The target was a phosphotyrosine protein phosphatase I domain-containing protein from Pseudanabaena.

Target sequence: MKNIMFVCKNRTYALMAEAWMRHYVGDAIAINSCGWEDNLSIQDVIQTMDEVGLHISKNDSQLLDNYQPNSFDAVVSLGSTGTRLPDDWMMRQFFDEWLLSPLQPSSINSYRQVRDEIKDRIEVMLMRLEIY

Starting nanobody, numbered sequentially along its chain: EVQLVESGGGLVQAGESLRLSCAASGSLAGYIGIGWYRQPPGKQREGVAAIFRDGFLLYAESVKGRFAISKANAKNTVYLQMNSLRPEDTAVYYCKVLYGGQDYWGQGTQVTVSS

Predicted starting complex, target first:
């Protein structure tokens, strides 16, 4: 069974990716998201995902240090800048790094843009997994 | 609505080649990815190859080095060149696109490889 982790600094991009991936694969694959800093407000993430019918529950803190890297078959790092994860996180059978448009706290449209960029990245990843 | 039509299947001997075509009703540039899949007799459908909008190519391990995916944007057509065919390549071959968050499938073309 595949177990996927989406990682970003404060879990914002990663929550969007988790929601999109879970939408496409349902319960067939375990989908997780985490970050390495305490959660900031995710209200804009919730709002923009609600607009496309993907409802996110209340945010619990999910920190990278709480997980064992060898539990995951696939890891995706997300952000507007490159951030090196610890080596054992990057050595998963499937590892990818997505550089995405920045989220701007004063602009809900920046969240909508990133939501749609992540959808495209998820669809590509799904095709890669179908063939791999 | 996207319509896809596969062609080029047939009966061939092991070691021979075939070229499959997938004609799309819309511009190929609008699709994030275009893939070939196959369903062997009595088995589940499996991925074979994909070409992505950015030009990245991906192949199943079982076909690497023997199959080549390509596209001709001016003809809205994706190709699968299948060389060194084996009896286990016998299947119905389908093309698929992802568009607007949905999968669109062709009707399939039969490839039969005799020993």
């Amino acid at each position: 069974m595949k177990n996927i982790m989406f990682v970003c600094k404060n879990r914002t991009y990663a929550l969007m990716a988790e929601a999109w991936m879970r939408h496409y694969v349902g319960d067939a694959i375990a989908i997780n998201s985490c970050g390495w800093e305490d959660n900031l407000s995710i209200q804009d993430v919730i709002q923009t995902m609600d607009e496309v019918g993907l409802h996110i529950s209340k945010n619990d803190s999910q920190l990278l240090d709480n997980y064992q890297p060898n539990s995951f078959d696939a890891v995706v790092s997300l952000g507007s800048t490159g951030t090196r994860l610890p080596d054992d996180w990057m050595m998963r059978q499937f590892f990818d790094e997505w550089l995405l448009s920045p989220l701007q706290p004063s602009s809900i449209n920046s969240y909508r843009q990133v939501r749609d960029e992540i959808k495209d990245r998820i669809e590509v990843m799904l095709m890669r997994l179908e063939i791999y | 609505e996207v319509q896809l039509v596969e062609s080029g299947g047939g009966l061939v001997q092991a070691g021979e080649s075939l070229r499959l075509s997938c004609a799309a009703s819309g511009s190929l540039a609008g699709y994030i990815g275009i893939g070939w899949y196959r369903q062997p007799p009595g088995k589940q459908r499996e991925g074979v190859a994909a070409i992505f909008r950015d030009g990245f190519l991906l192949y199943a391990e079982s076909v690497k080095g023997r199959f080549a995916i390509s596209k001709a944007n001016a003809k809205n057509t994706v190709y699968l060149q299948m060389n060194s065919l084996r009896p286990e390549d016998t299947a119905v071959y389908y093309c698929k696109v992802l568009y607007g968050g949905q999968d669109y499938w062709g009707q399939g073309t039969q490839v039969t490889v005799s020993s």

All structures described here were computed models, and all binding outcomes were predicted from them rather than measured.

The first mutant, G35Q+G101S, was predicted to bind far worse than the starting nanobody, which remained the working design. G35 in CDR1 had grazed target M127, and G101 in CDR3 had brushed target Y24, K119 and E123. The mutant could not be placed reliably on the target. One or both sites may have lacked room for a side chain, but the two effects could not be separated.

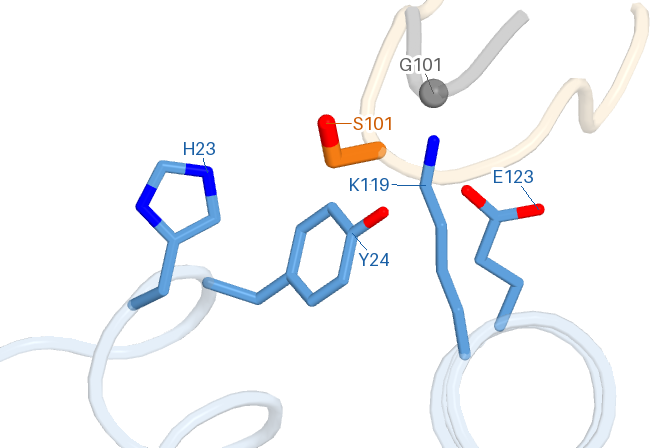
G101S overlaid on the earlier pose, with the old residue in gray, the new one in orange and target H23, Y24, K119 and E123 in blue. In every panel, a dashed line is a polar contact in that particular model; only those that persist from model to model count as bonds in the text.

With L98Q in CDR3, computed binding went down, and the leucine was kept. Both side chains rested against target E123 and M127, so the partners did not change. The likely cost was a polar amide where a hydrocarbon had covered the methionine.

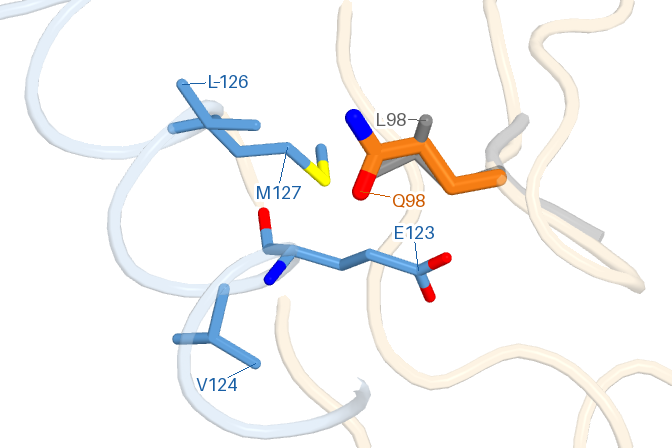
L98Q beside target E123, V124, L126 and M127.

Predicted affinity rose with L58I+D103Q, which became the working design. In CDR2, I58 kept the leucine's packing against target R128 and I131 and also reached Y132. In CDR3, D103 had held a negative charge near target E130, whereas the neutral Q103 lightly contacted target Y24 and E123. Wider packing and relief of repulsion could both have helped, and neither could be credited alone.

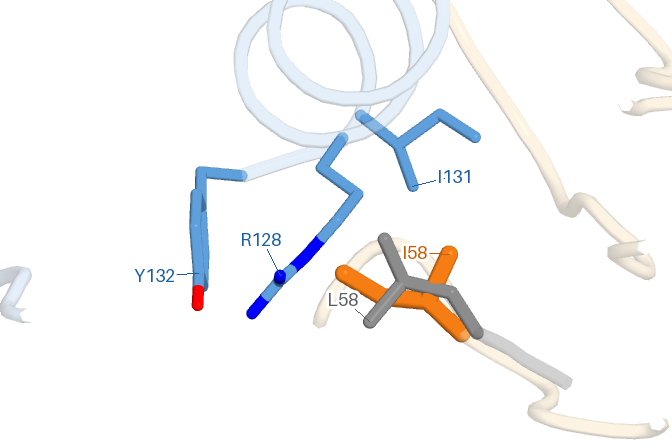
L58I with target R128, I131 and Y132.

G33A, in CDR1, was expected to give a much weaker binder and was dropped. The glycine had only skimmed target M127, while the alanine packed against it. The added contact did not itself explain the loss, though the methyl group may have crowded a close fit or disfavored a backbone shape open to glycine.

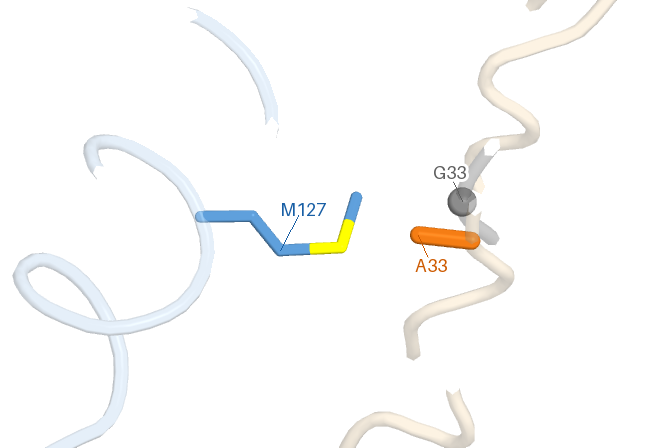
G33A next to target M127.

Predicted affinity fell sharply with K96M, so the lysine stayed. This CDR3 residue had lain against target M127 and formed a salt bridge with target E130. Methionine offers a long, flexible chain without the positive charge, and the mutant had no dependable binding geometry. The ion pair therefore appeared to be an anchor of the interface.

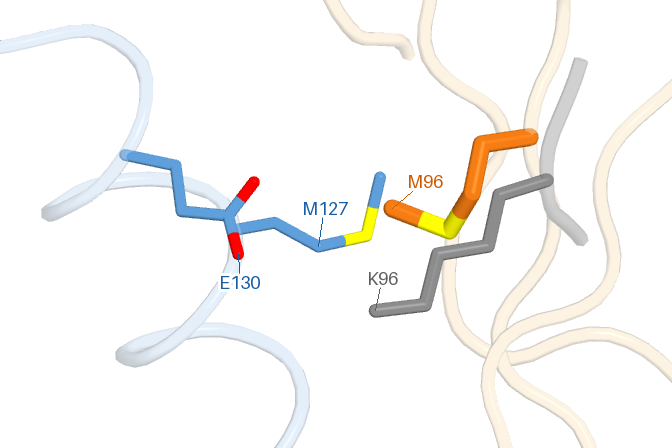
K96M near target M127 and E130.

The mutant I34V+G101D was predicted to bind far worse and was set aside. Position 34 in CDR1 made only marginal contact with target M127 before and after. G101 had formed a backbone hydrogen bond to target K119, but D101 merely brushed K119 and E123. The lost bond and a carboxylate near target E123 were plausible causes, although I34V was not tested separately. New packing of binder F56 against target R128 did not compensate.

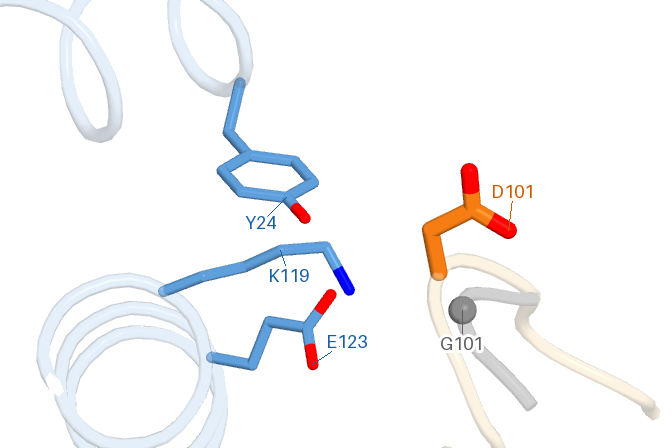
G101D with target Y24, K119 and E123, the earlier binder overlaid on the new pose.

Computed binding went up with L98F, and the mutation joined L58I+D103Q in the working design. The phenylalanine preserved the leucine's contacts with target E123 and M127 and extended to Y24 and L126. The backbone of binder G101 also gained a hydrogen bond to target Y24. The ring probably filled this largely nonpolar patch more completely and helped seat CDR3 against the target's helices.

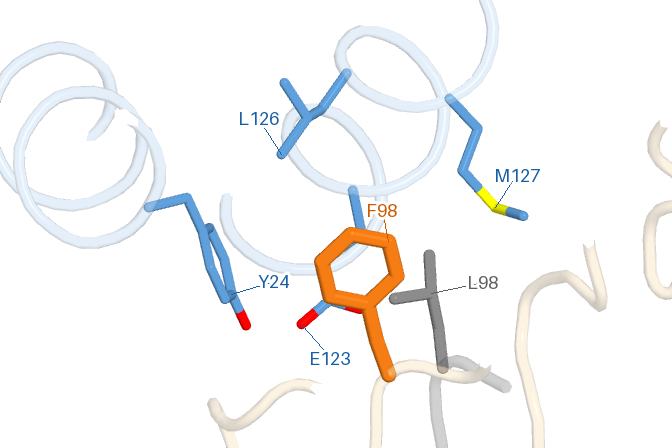
L98F among target Y24, E123, L126 and M127, the earlier binder overlaid on the new pose.

For I58L+F98Q, predicted affinity was far lower, and neither mutation was retained. L58 gave up target Y132, and Q98 packed only against target M127. Binder G101 lost its backbone hydrogen bonds to target H23 and Y24, and binder Q103 no longer rested on Y24, although binder F52 gained packing with target R128. The result agreed with the earlier penalty for glutamine at 98, but the reversion at 58 may have shared the blame.

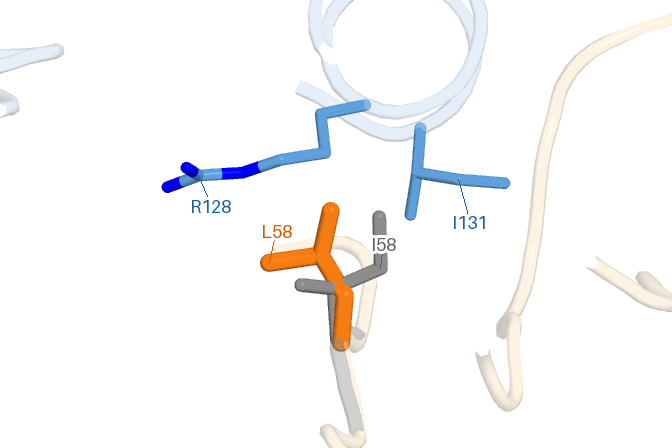
I58L beside target R128 and I131, the earlier binder overlaid on the new pose.

The CDR1 mutant I32F+G35M was expected to be a far weaker binder, leaving the working design unchanged. I32 had sat against target D120 and V124, with G35 at the fringe of target M127. No trustworthy complex emerged for the mutant. Both mutations added bulk, so crowding was a reasonable inference, though it could not be assigned to either site.

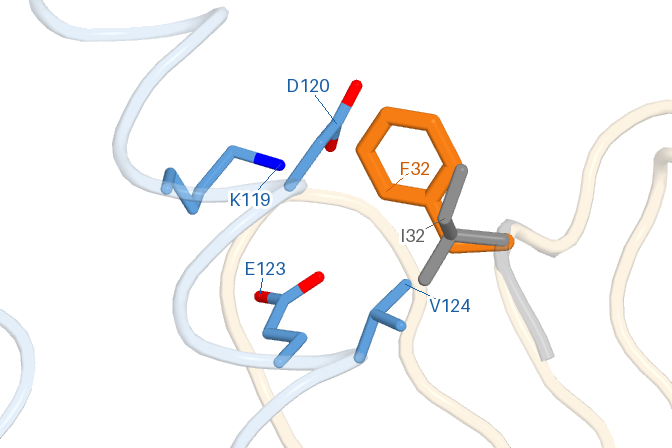
I32F overlaid on the earlier pose, with target K119, D120, E123 and V124.

G33I+Q102M sent computed binding steeply down and was discarded. G33 had made glancing contact with target M127, as had Q102 in CDR3 with target H23 and Y24. The mutant's placement was too uncertain to define new contacts. Since even alanine had been costly at 33, the larger isoleucine was the natural suspect, but Q102M could not be cleared.

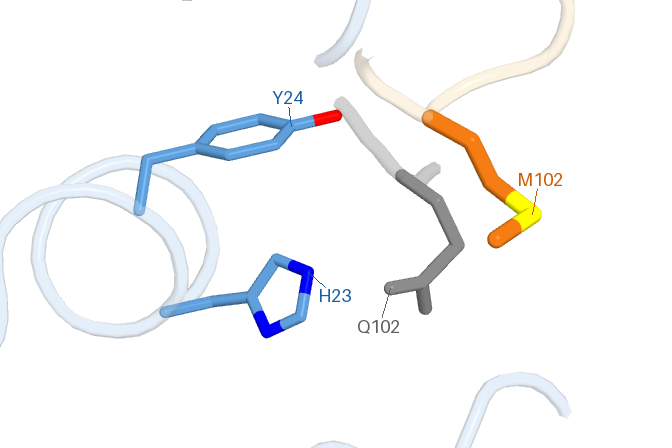
Q102M overlaid on the earlier pose, with target H23 and Y24.

With F52R+Y59F in CDR2, the nanobody was predicted to bind much worse, and the pair was not carried forward. F52 had covered target V124 and M127, while Y59 lay at the edge of target I131 and Y132. The model gave no reliable arrangement for the mutant. A charged arginine on a hydrophobic surface seemed the likelier problem, though removal of the tyrosine hydroxyl was not examined alone.

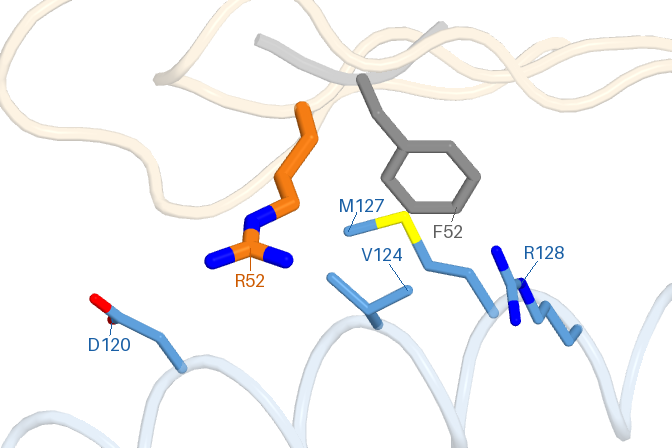
F52R with target D120, V124, M127 and R128.

When G101S was made on its own, predicted affinity fell a long way, and the glycine was retained. Its backbone hydrogen bonds to target H23 and Y24 gave way to faint contacts between the serine and target Y24 and K119. Glycine probably allowed a turn or close approach that even a small side chain hindered. This mutation may thus have contributed to the first mutant's result, although the surrounding design had changed since then.

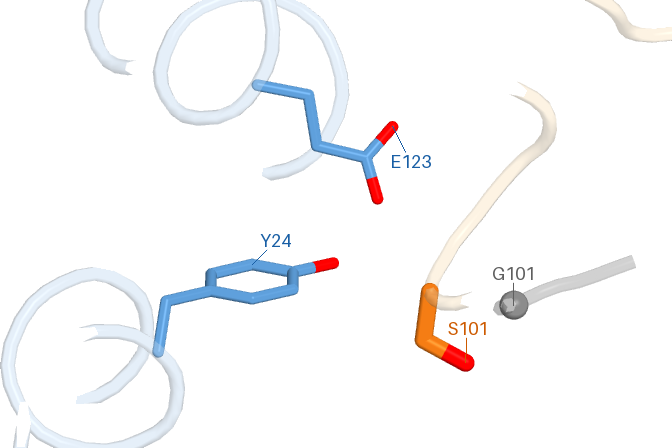
G101S near target Y24 and E123, the earlier binder overlaid on the new pose.

F52M left computed binding about the same, and the working design kept its phenylalanine. Methionine lay against target V124 and M127 just as the ring had. The site apparently needed a sizable hydrophobic group, which did not have to be aromatic.

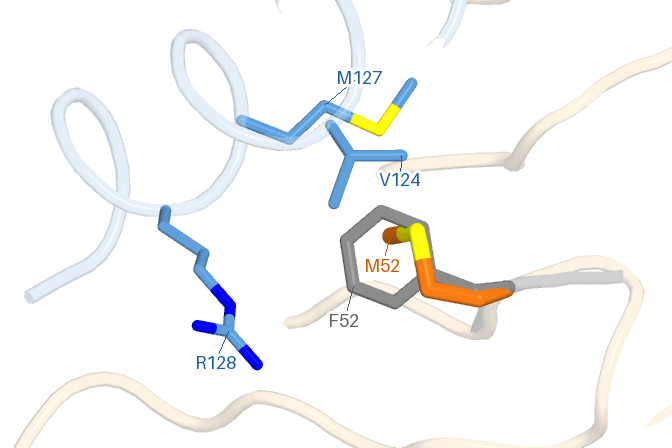
F52M beside target V124, M127 and R128.

Predicted affinity was much lower for I58L+F98W, which was not adopted. Tryptophan reached the same target residues as phenylalanine, namely Y24, E123, L126 and M127, while L58 again lost target Y132. As with I58L+F98Q, binder G101 lost its hydrogen bonds to target H23 and Y24, binder Q103 lost its packing against Y24, and binder F52 picked up target R128. The larger ring may have displaced CDR3, but both mutants carried I58L, so these shifts could not be attributed to position 98 alone.

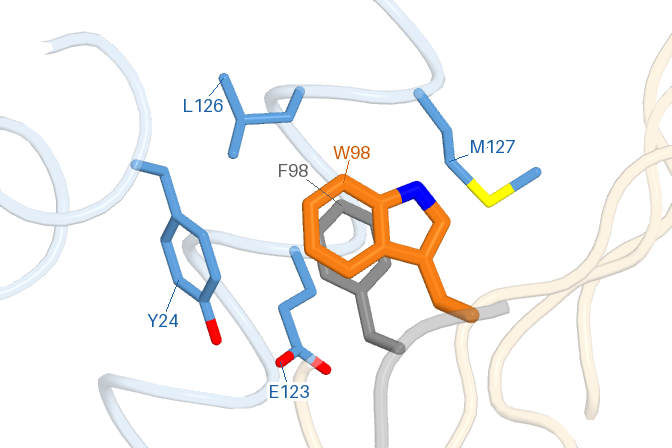
F98W among target Y24, E123, L126 and M127.

F52D was expected to yield a far weaker binder and was rejected. It replaced the ring covering target V124 and M127 with a short, charged side chain, and the mutant found no credible fit. Burying a carboxylate against nonpolar groups costs hydration with little return. A need for hydrophobicity at 52 would also account for the results with methionine and arginine.

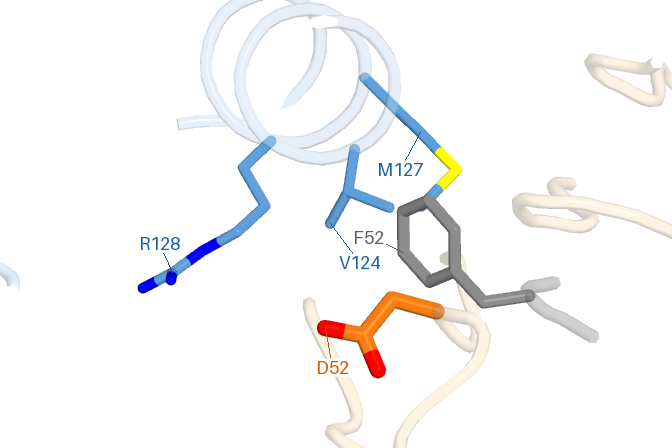
F52D beside target V124, M127 and R128.

The best design overall carried L58I+L98F+D103Q. It was predicted to bind far better than the starting nanobody, and its interface was modeled with confidence.

Its sequence: EVQLVESGGGLVQAGESLRLSCAASGSLAGYIGIGWYRQPPGKQREGVAAIFRDGFLIYAESVKGRFAISKANAKNTVYLQMNSLRPEDTAVYYCKVFYGGQQYWGQGTQVTVSS

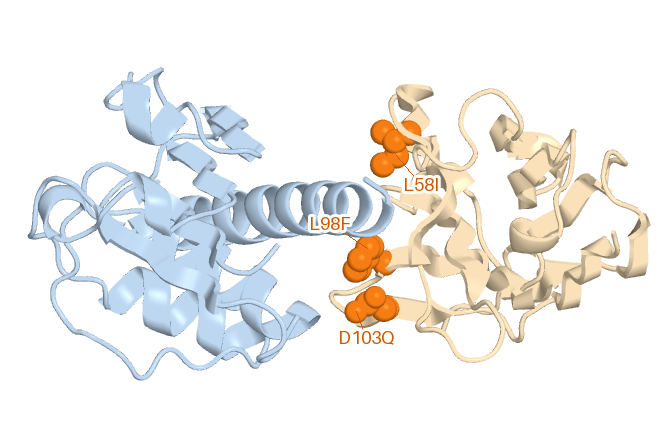
The whole final complex, with the target in pale blue, the binder in pale orange and the side chains that differ from the start as orange spheres.

The predictions favored a binder that covered the helical surface around target M127 with well-fitted hydrophobic side chains. Phenylalanine did best at binder position 98, spanning target Y24, E123, L126 and M127, and either phenylalanine or methionine served at 52 over target V124 and M127. Binder I32 lay against target D120 and V124, while binder I58 reached target R128, I131 and Y132.

Polar contacts completed the preferred interface. Target E130 took a salt bridge from binder K96, a hydrogen bond from framework Y37 and a backbone-to-backbone hydrogen bond from framework G47. Target H23 and Y24 bonded to the backbone of binder G101, and the binder's neutral Q103 rested on Y24 in place of an acid near E130.

The predictions argued against charge at binder position 52, glutamine at 98, loss of the positive charge at 96 and replacement of glycine at 33 or 101. On the less direct evidence of paired mutations, they also discouraged added bulk at 32 and 35 and tryptophan at 98.